Client: The target is the hydrogenase maturation factor HypA from Fretibacterium.

Target sequence: MHELALTESVNNAILGLCERAGWTRVRRIVLKVGGLRRANPELVAFAFSVVSRGTATEGAELSILSLPIVFRCRACGRDTGSESTAFVCPRCGSPDVELLSGLELSIDSMEVEGGGTSPEEDL

Starting minibinder: PSAFERFLMRMVDDMSRASYERFVRSLKELIREELDPEERREKQHALRVMEVQWPKKLAEEAQ

In silico complex, binder last:
């Protein structure tokens, strides 16, 4: 996923929440982003500062929690953390693997002004 | 170029004209409003990278 498209999607989702809840301003956002998204956090933060201009999210502090790539081998049952996208079990060589984490894109938390309470929402 | 600059150039390459024009307009407004000189210079540098990259993208697409 391209960083601009990711950032626009996140901002639009947050603005939708603001409309429904009556929040007038967002002060802080923490995103969970899985390693398979291949998102550069610095570029996401930069793009967010531009995309959010003139909206309820303008000026919000954006923090990114990077989550590991983890998969389970169905052949030997081991869970493997990986910096690689080879998608084979490094222990037994089986290609029969299940992805357990690495594709996350969700709001971990928000600090807001106006309306209701801060929600957690998957994107 | 730095890692950030390379990612930024790649972002520009994937932008439509409409997205590019809107993003650059907003970035220019942020630069005008930025009171911290260091933050302003960083944004100006990012803008310069984008403005150099955009015509290169158009030239590539015309071939």
């Amino acid at each position: 996923m391209h960083e601009l498209a990711l950032t626009e999607s996140v901002n639009n989702a947050i603005l939708g929440l603001c409309e429904r809840a009556g929040w007038t301003r967002v002060r802080r956002i923490v995103l969970k982003v899985g390693g398979l998204r291949r998102a550069n956090p610095e570029l996401v933060a930069f793009a967010f500062s531009v995309v959010s201009r003139g909206t309820a999210t303008e000026g919000a502090e954006l923090s990114i929690l990077s989550l590991p790539i983890v998969f389970r081998c169905r052949a030997c049952g081991r869970d493997t953390g990986s910096e690689s996208t080879a998608f084979v079990c490094p222990r037994c060589g089986s290609p029969d693997v299940e992805l357990l984490s690495g594709l996350e894109l969700s709001i971990d938390s928000m600090e807001v002004e106006g309306g209701g309470t801060s929600p957690e929402e998957d994107l | 170029p730095s890692a950030f600059e390379r990612f930024l150039m790649r972002m520009v390459d994937d932008m439509s004209r409409a997205s590019y024009e809107r993003f650059v307009r907003s970035l220019k407004e942020l630069i005008r409003e930025e009171l911290d000189p260091e933050e302003r210079r960083e944004k100006q540098h990012a803008l310069r990278v984008m403005e150099v990259q955009w015509p290169k993208k158009l030239a590539e697409e015309a071939q």

Consultant: Every outcome here is computed from a predicted structure, and nothing is measured.

Client: How does the first round, M11L in the binder, fare?

Consultant: It is predicted to bind far worse than the start. M11, on the binder's first helix, rests against target L4 and L43, and with leucine no reliable complex emerges. Both are hydrophobic, so leucine's shorter, branched shape may be the problem.

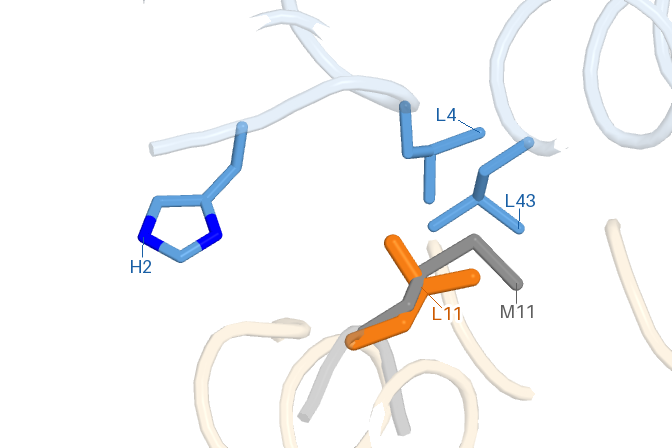
M11L near target H2, L4 and L43, with the old side chain gray, the new one orange and target residues blue. Each close-up shows one of several predicted models, with close polar atoms joined by dashes; the text goes by what most predictions agree on, which may be fewer bonds.

Client: What about F23V+E29Q+A46G?

Consultant: Predicted binding is far worse. On helix 2, binder F23 covers target L4, F46, A47, V50 and V51, and E29 forms a salt bridge with target R53. On helix 3, binder A46 touches target F46. The variant has no dependable placement, and no single substitution can be blamed.

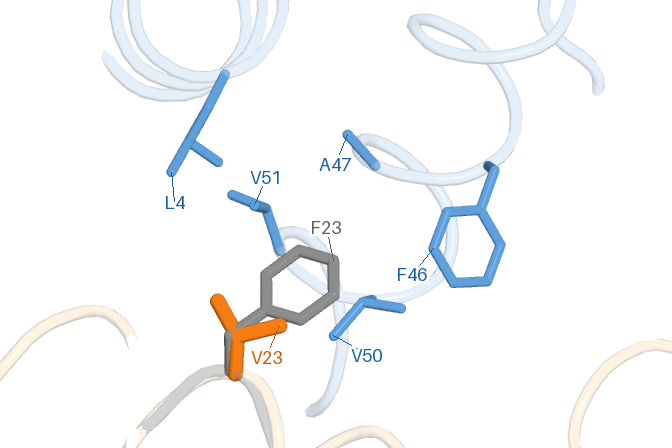
F23V laid onto the earlier pose, beside target L4, F46 and V50.

Client: And F23R alone?

Consultant: This is predicted to bind far worse, with no convincing fit. Arginine probably puts a charge into the hydrophobic patch that the phenyl ring covers.

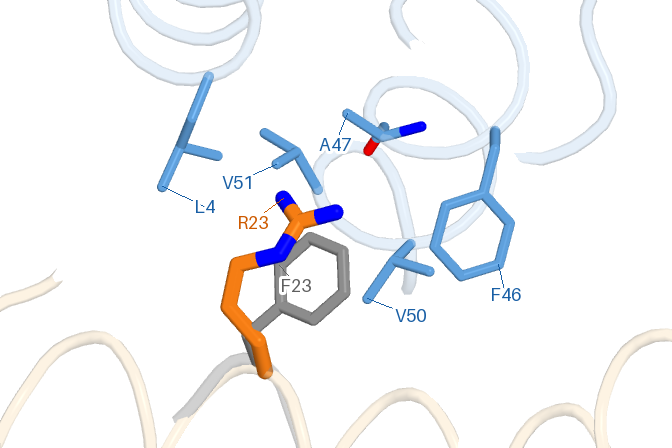
F23R laid onto the earlier pose, beside target L4, F46 and V50.

Client: What does S26Y do?

Consultant: It makes predicted binding far worse. Binder S26, on helix 2, only grazes target V50 and R53. Tyrosine may be too bulky there, though the variant's placement is too uncertain to show a clash.

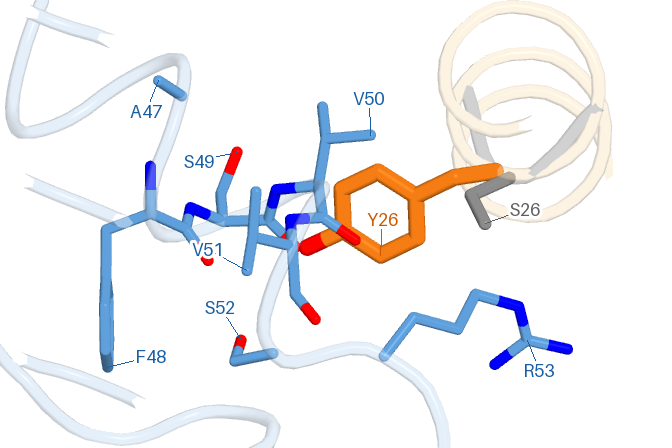
S26Y laid onto the earlier pose, near target V50 and R53.

Client: How about R10G+D14S+A46G?

Consultant: That variant is predicted to bind far worse and cannot be placed reliably. On helix 1, binder R10 brushes target E3, and D14 hydrogen-bonds to target H2. Losing that bond could matter, as could two glycines, which tend to loosen helices.

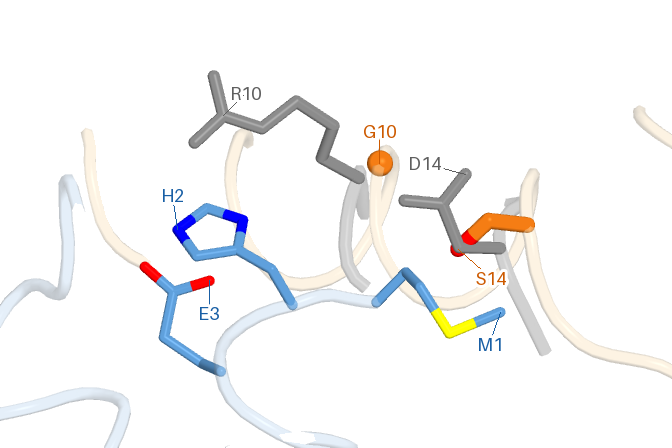
D14S and R10G near target M1, H2 and E3.

Client: And D14G by itself?

Consultant: Binding is predicted to be worse. Aspartate lies against target H2 and hydrogen-bonds to it, while glycine keeps no lasting contact, which suggests this polar link is useful.

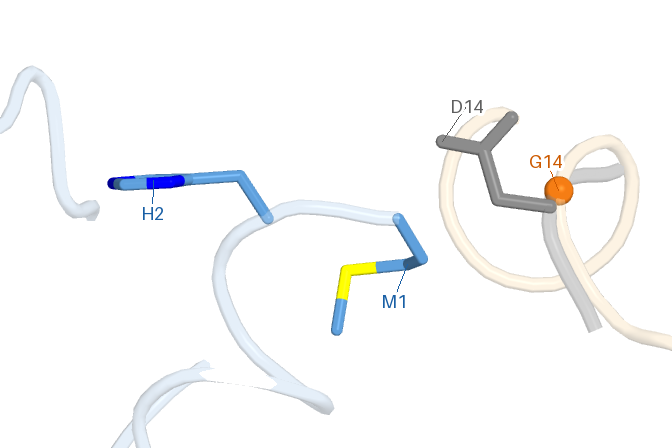
D14G near target M1 and H2.

Client: What happens with R10K+M15F+F23V?

Consultant: It is predicted to bind far worse, with no trustworthy arrangement. Lysine keeps the charge at binder position 10, while M15, a loop residue touching target L4, becomes a rigid ring. Shrinking F23 is a plausible cause, but it is not isolated here.

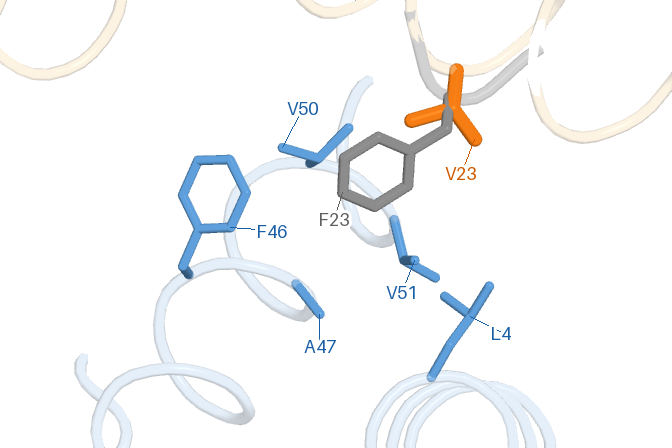
F23V laid onto the earlier pose, facing target L4, F46 and V50.

Client: What about L30S?

Consultant: Modelled binding is far worse, and the binder's position becomes uncertain. Its L30, on helix 2, sits against target V50 and R53. A small polar serine presumably cannot replace that nonpolar contact.

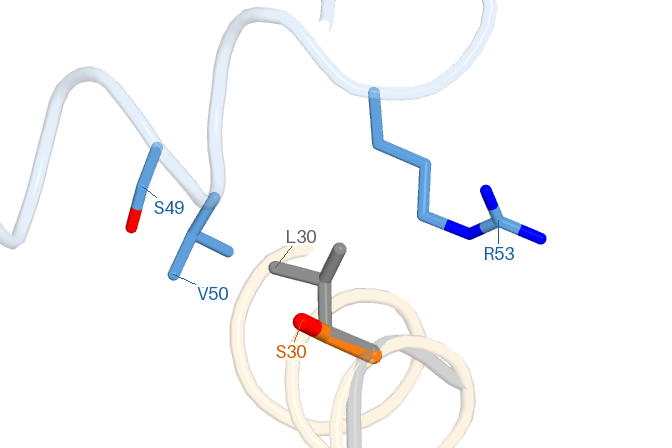
L30S laid onto the earlier pose, near target S49, V50 and R53.

Client: And F23I+S26F+L30S?

Consultant: This too is predicted to bind far worse, without a credible complex. All three substitutions reshape the binder's surface around target V50. L30S is damaging alone, so the part played by the other two is unclear.

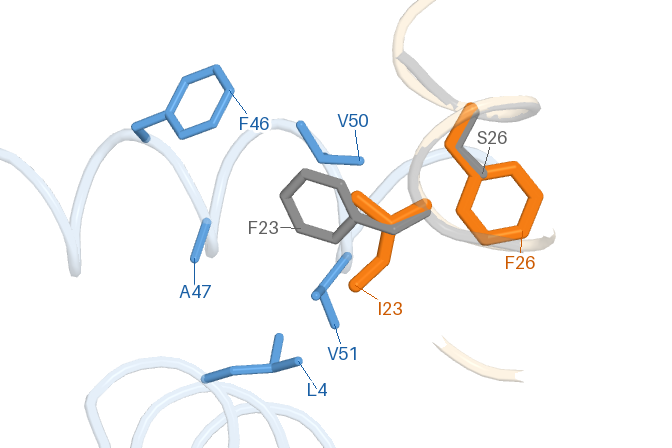
F23I and S26F laid onto the earlier pose, near target L4, F46 and V50.

Client: How does E42R in the binder compare?

Consultant: It is predicted to bind better and replaces the start as the working design. Neither side chain at this helix 3 position touches the target consistently, so the contacts don't explain the gain.

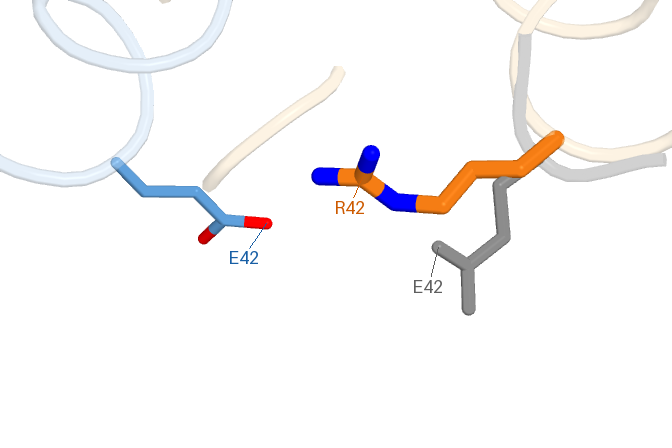
Binder E42R, shown with the target's own E42.

Client: On that background, what does F4S+F23W+E29Q do?

Consultant: Predicted binding is far worse, with no reliable placement. Binder F4, on helix 1, lies against target E42, L43 and F46. Serine removes that ring, tryptophan may crowd position 23, and glutamine lacks the charge that pairs with target R53. Any of these could contribute.

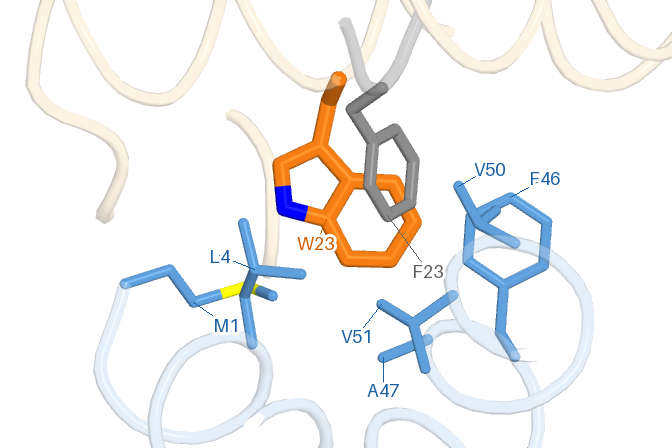
F23W near target L4, F46 and V50.

Client: And F7L+M11E+L27V?

Consultant: This set is predicted to bind better, so all three join E42R in the working design. Binder E11 keeps methionine's contact with target L4, trades L43 for H2, and hydrogen-bonds to the backbone of target E3 and L4. A carboxylate suits the exposed backbone NH groups at the start of a helix, which may outweigh the nearby negative charge of E3.

Binder L7 keeps target N40 but gives up L43, and V27, on helix 2, keeps target F46 but gives up V50. Elsewhere, binder L30 gains target S49, while binder M15 and F23 lose target L4 and A47, respectively. The new hydrogen bonds are a tempting explanation, but the credit belongs to the set.

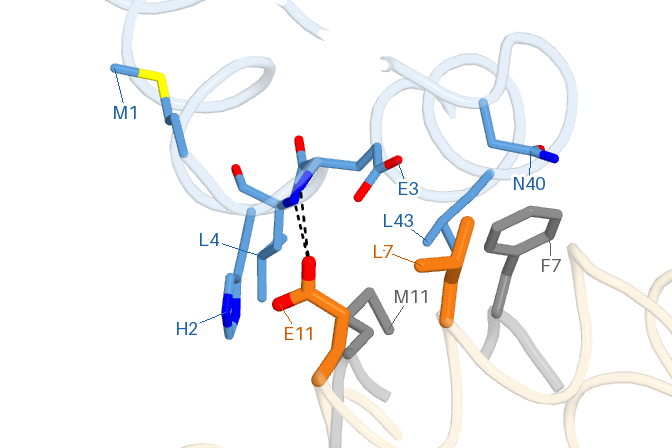
M11E and F7L near target H2, E3, L4, N40 and L43.

Client: What about D14H?

Consultant: It is predicted to bind worse than the working design. Histidine touches target H2 but lacks aspartate's hydrogen bond, so contact alone seems insufficient.

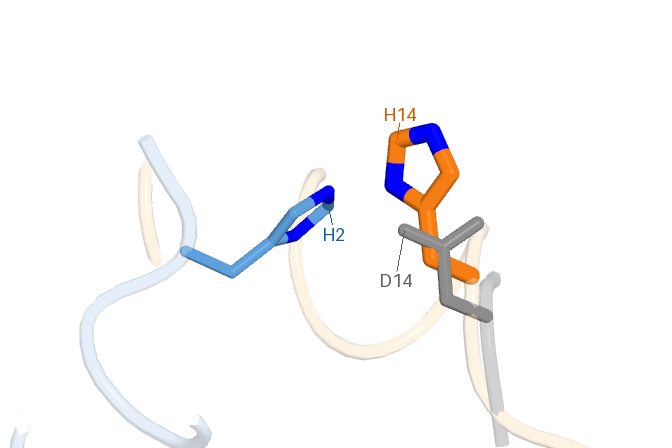
D14H beside target H2.

Client: How does F4I+E29Q+L30F fare?

Consultant: Far worse binding is predicted, and the arrangement is unresolved. The binder loses its ring at position 4 and its charge at 29, while phenylalanine may be too large where L30 meets target S49, V50 and R53. This round cannot separate those effects.

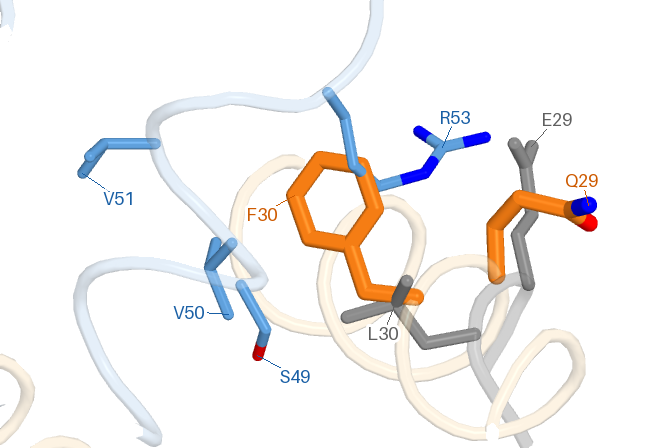
L30F and E29Q laid onto the earlier pose, near target S49, V50 and R53.

Client: And D14A+F23S+E29S?

Consultant: The variant is predicted to bind far worse and finds no dependable fit. Small residues replace the binder's partners for target H2, the patch around F46, and R53, probably weakening several attachments at once.

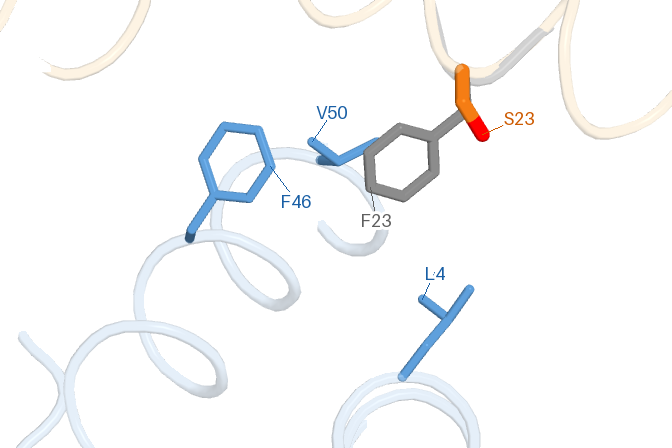
F23S laid onto the earlier pose, near target L4, F46 and V50.

Client: What does L7A do?

Consultant: It is predicted to bind better and enters the working design. Leucine touches target N40, whereas alanine touches target L43. A small, helix-favoring residue may let helix 1 settle more comfortably.

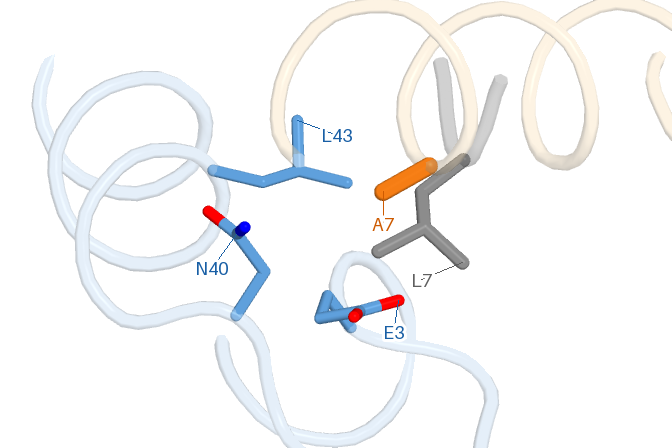
L7A near target E3, N40 and L43.

Client: Which design ranks highest overall?

Consultant: The one carrying F7A+M11E+L27V+E42R. It is predicted to bind far better than the start, and its interface is modelled with confidence.

Its sequence: PSAFERALMREVDDMSRASYERFVRSVKELIREELDPEERRRKQHALRVMEVQWPKKLAEEAQ

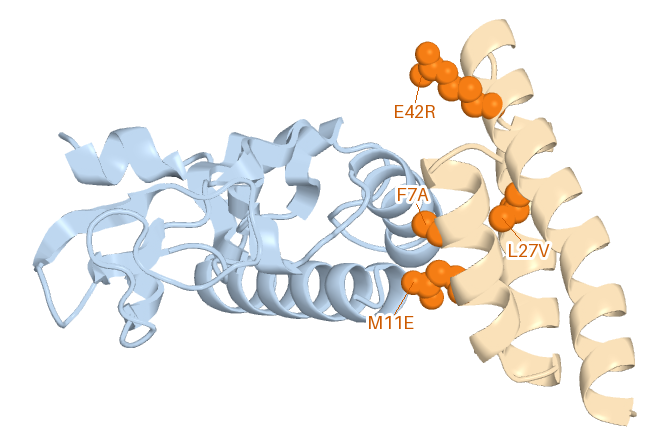
The final complex, with the target pale blue, the binder pale orange and side chains that differ from the start as orange spheres.

Client: So what does this target want from a binder?

Consultant: The predictions favor hydrophobic cover for target L4, L43, F46 and V50, supplied by binder F4, F23 and L30, with A7, L8, V27 and A46 alongside. Single substitutions support phenylalanine at 23, leucine at 30 and alanine over leucine at 7. The evidence for F4 comes only from combinations.

Around that core they favor polar partners. Binder E11 bonds to the backbone of target E3 and L4, and binder R10 pairs with target E3. Binder E29 and E33 form salt bridges with target R53, although E33 also lies near the target's negative E58. Aspartate is preferred at 14, beside target H2, though the final model shows contact without the hydrogen bond. Arginine is favored at binder position 42 for no evident reason.

They disfavor arginine at 23, serine at 30, tyrosine at 26, leucine at 11, and glycine or histidine at 14. Every variant that replaces F23 is predicted to bind far worse.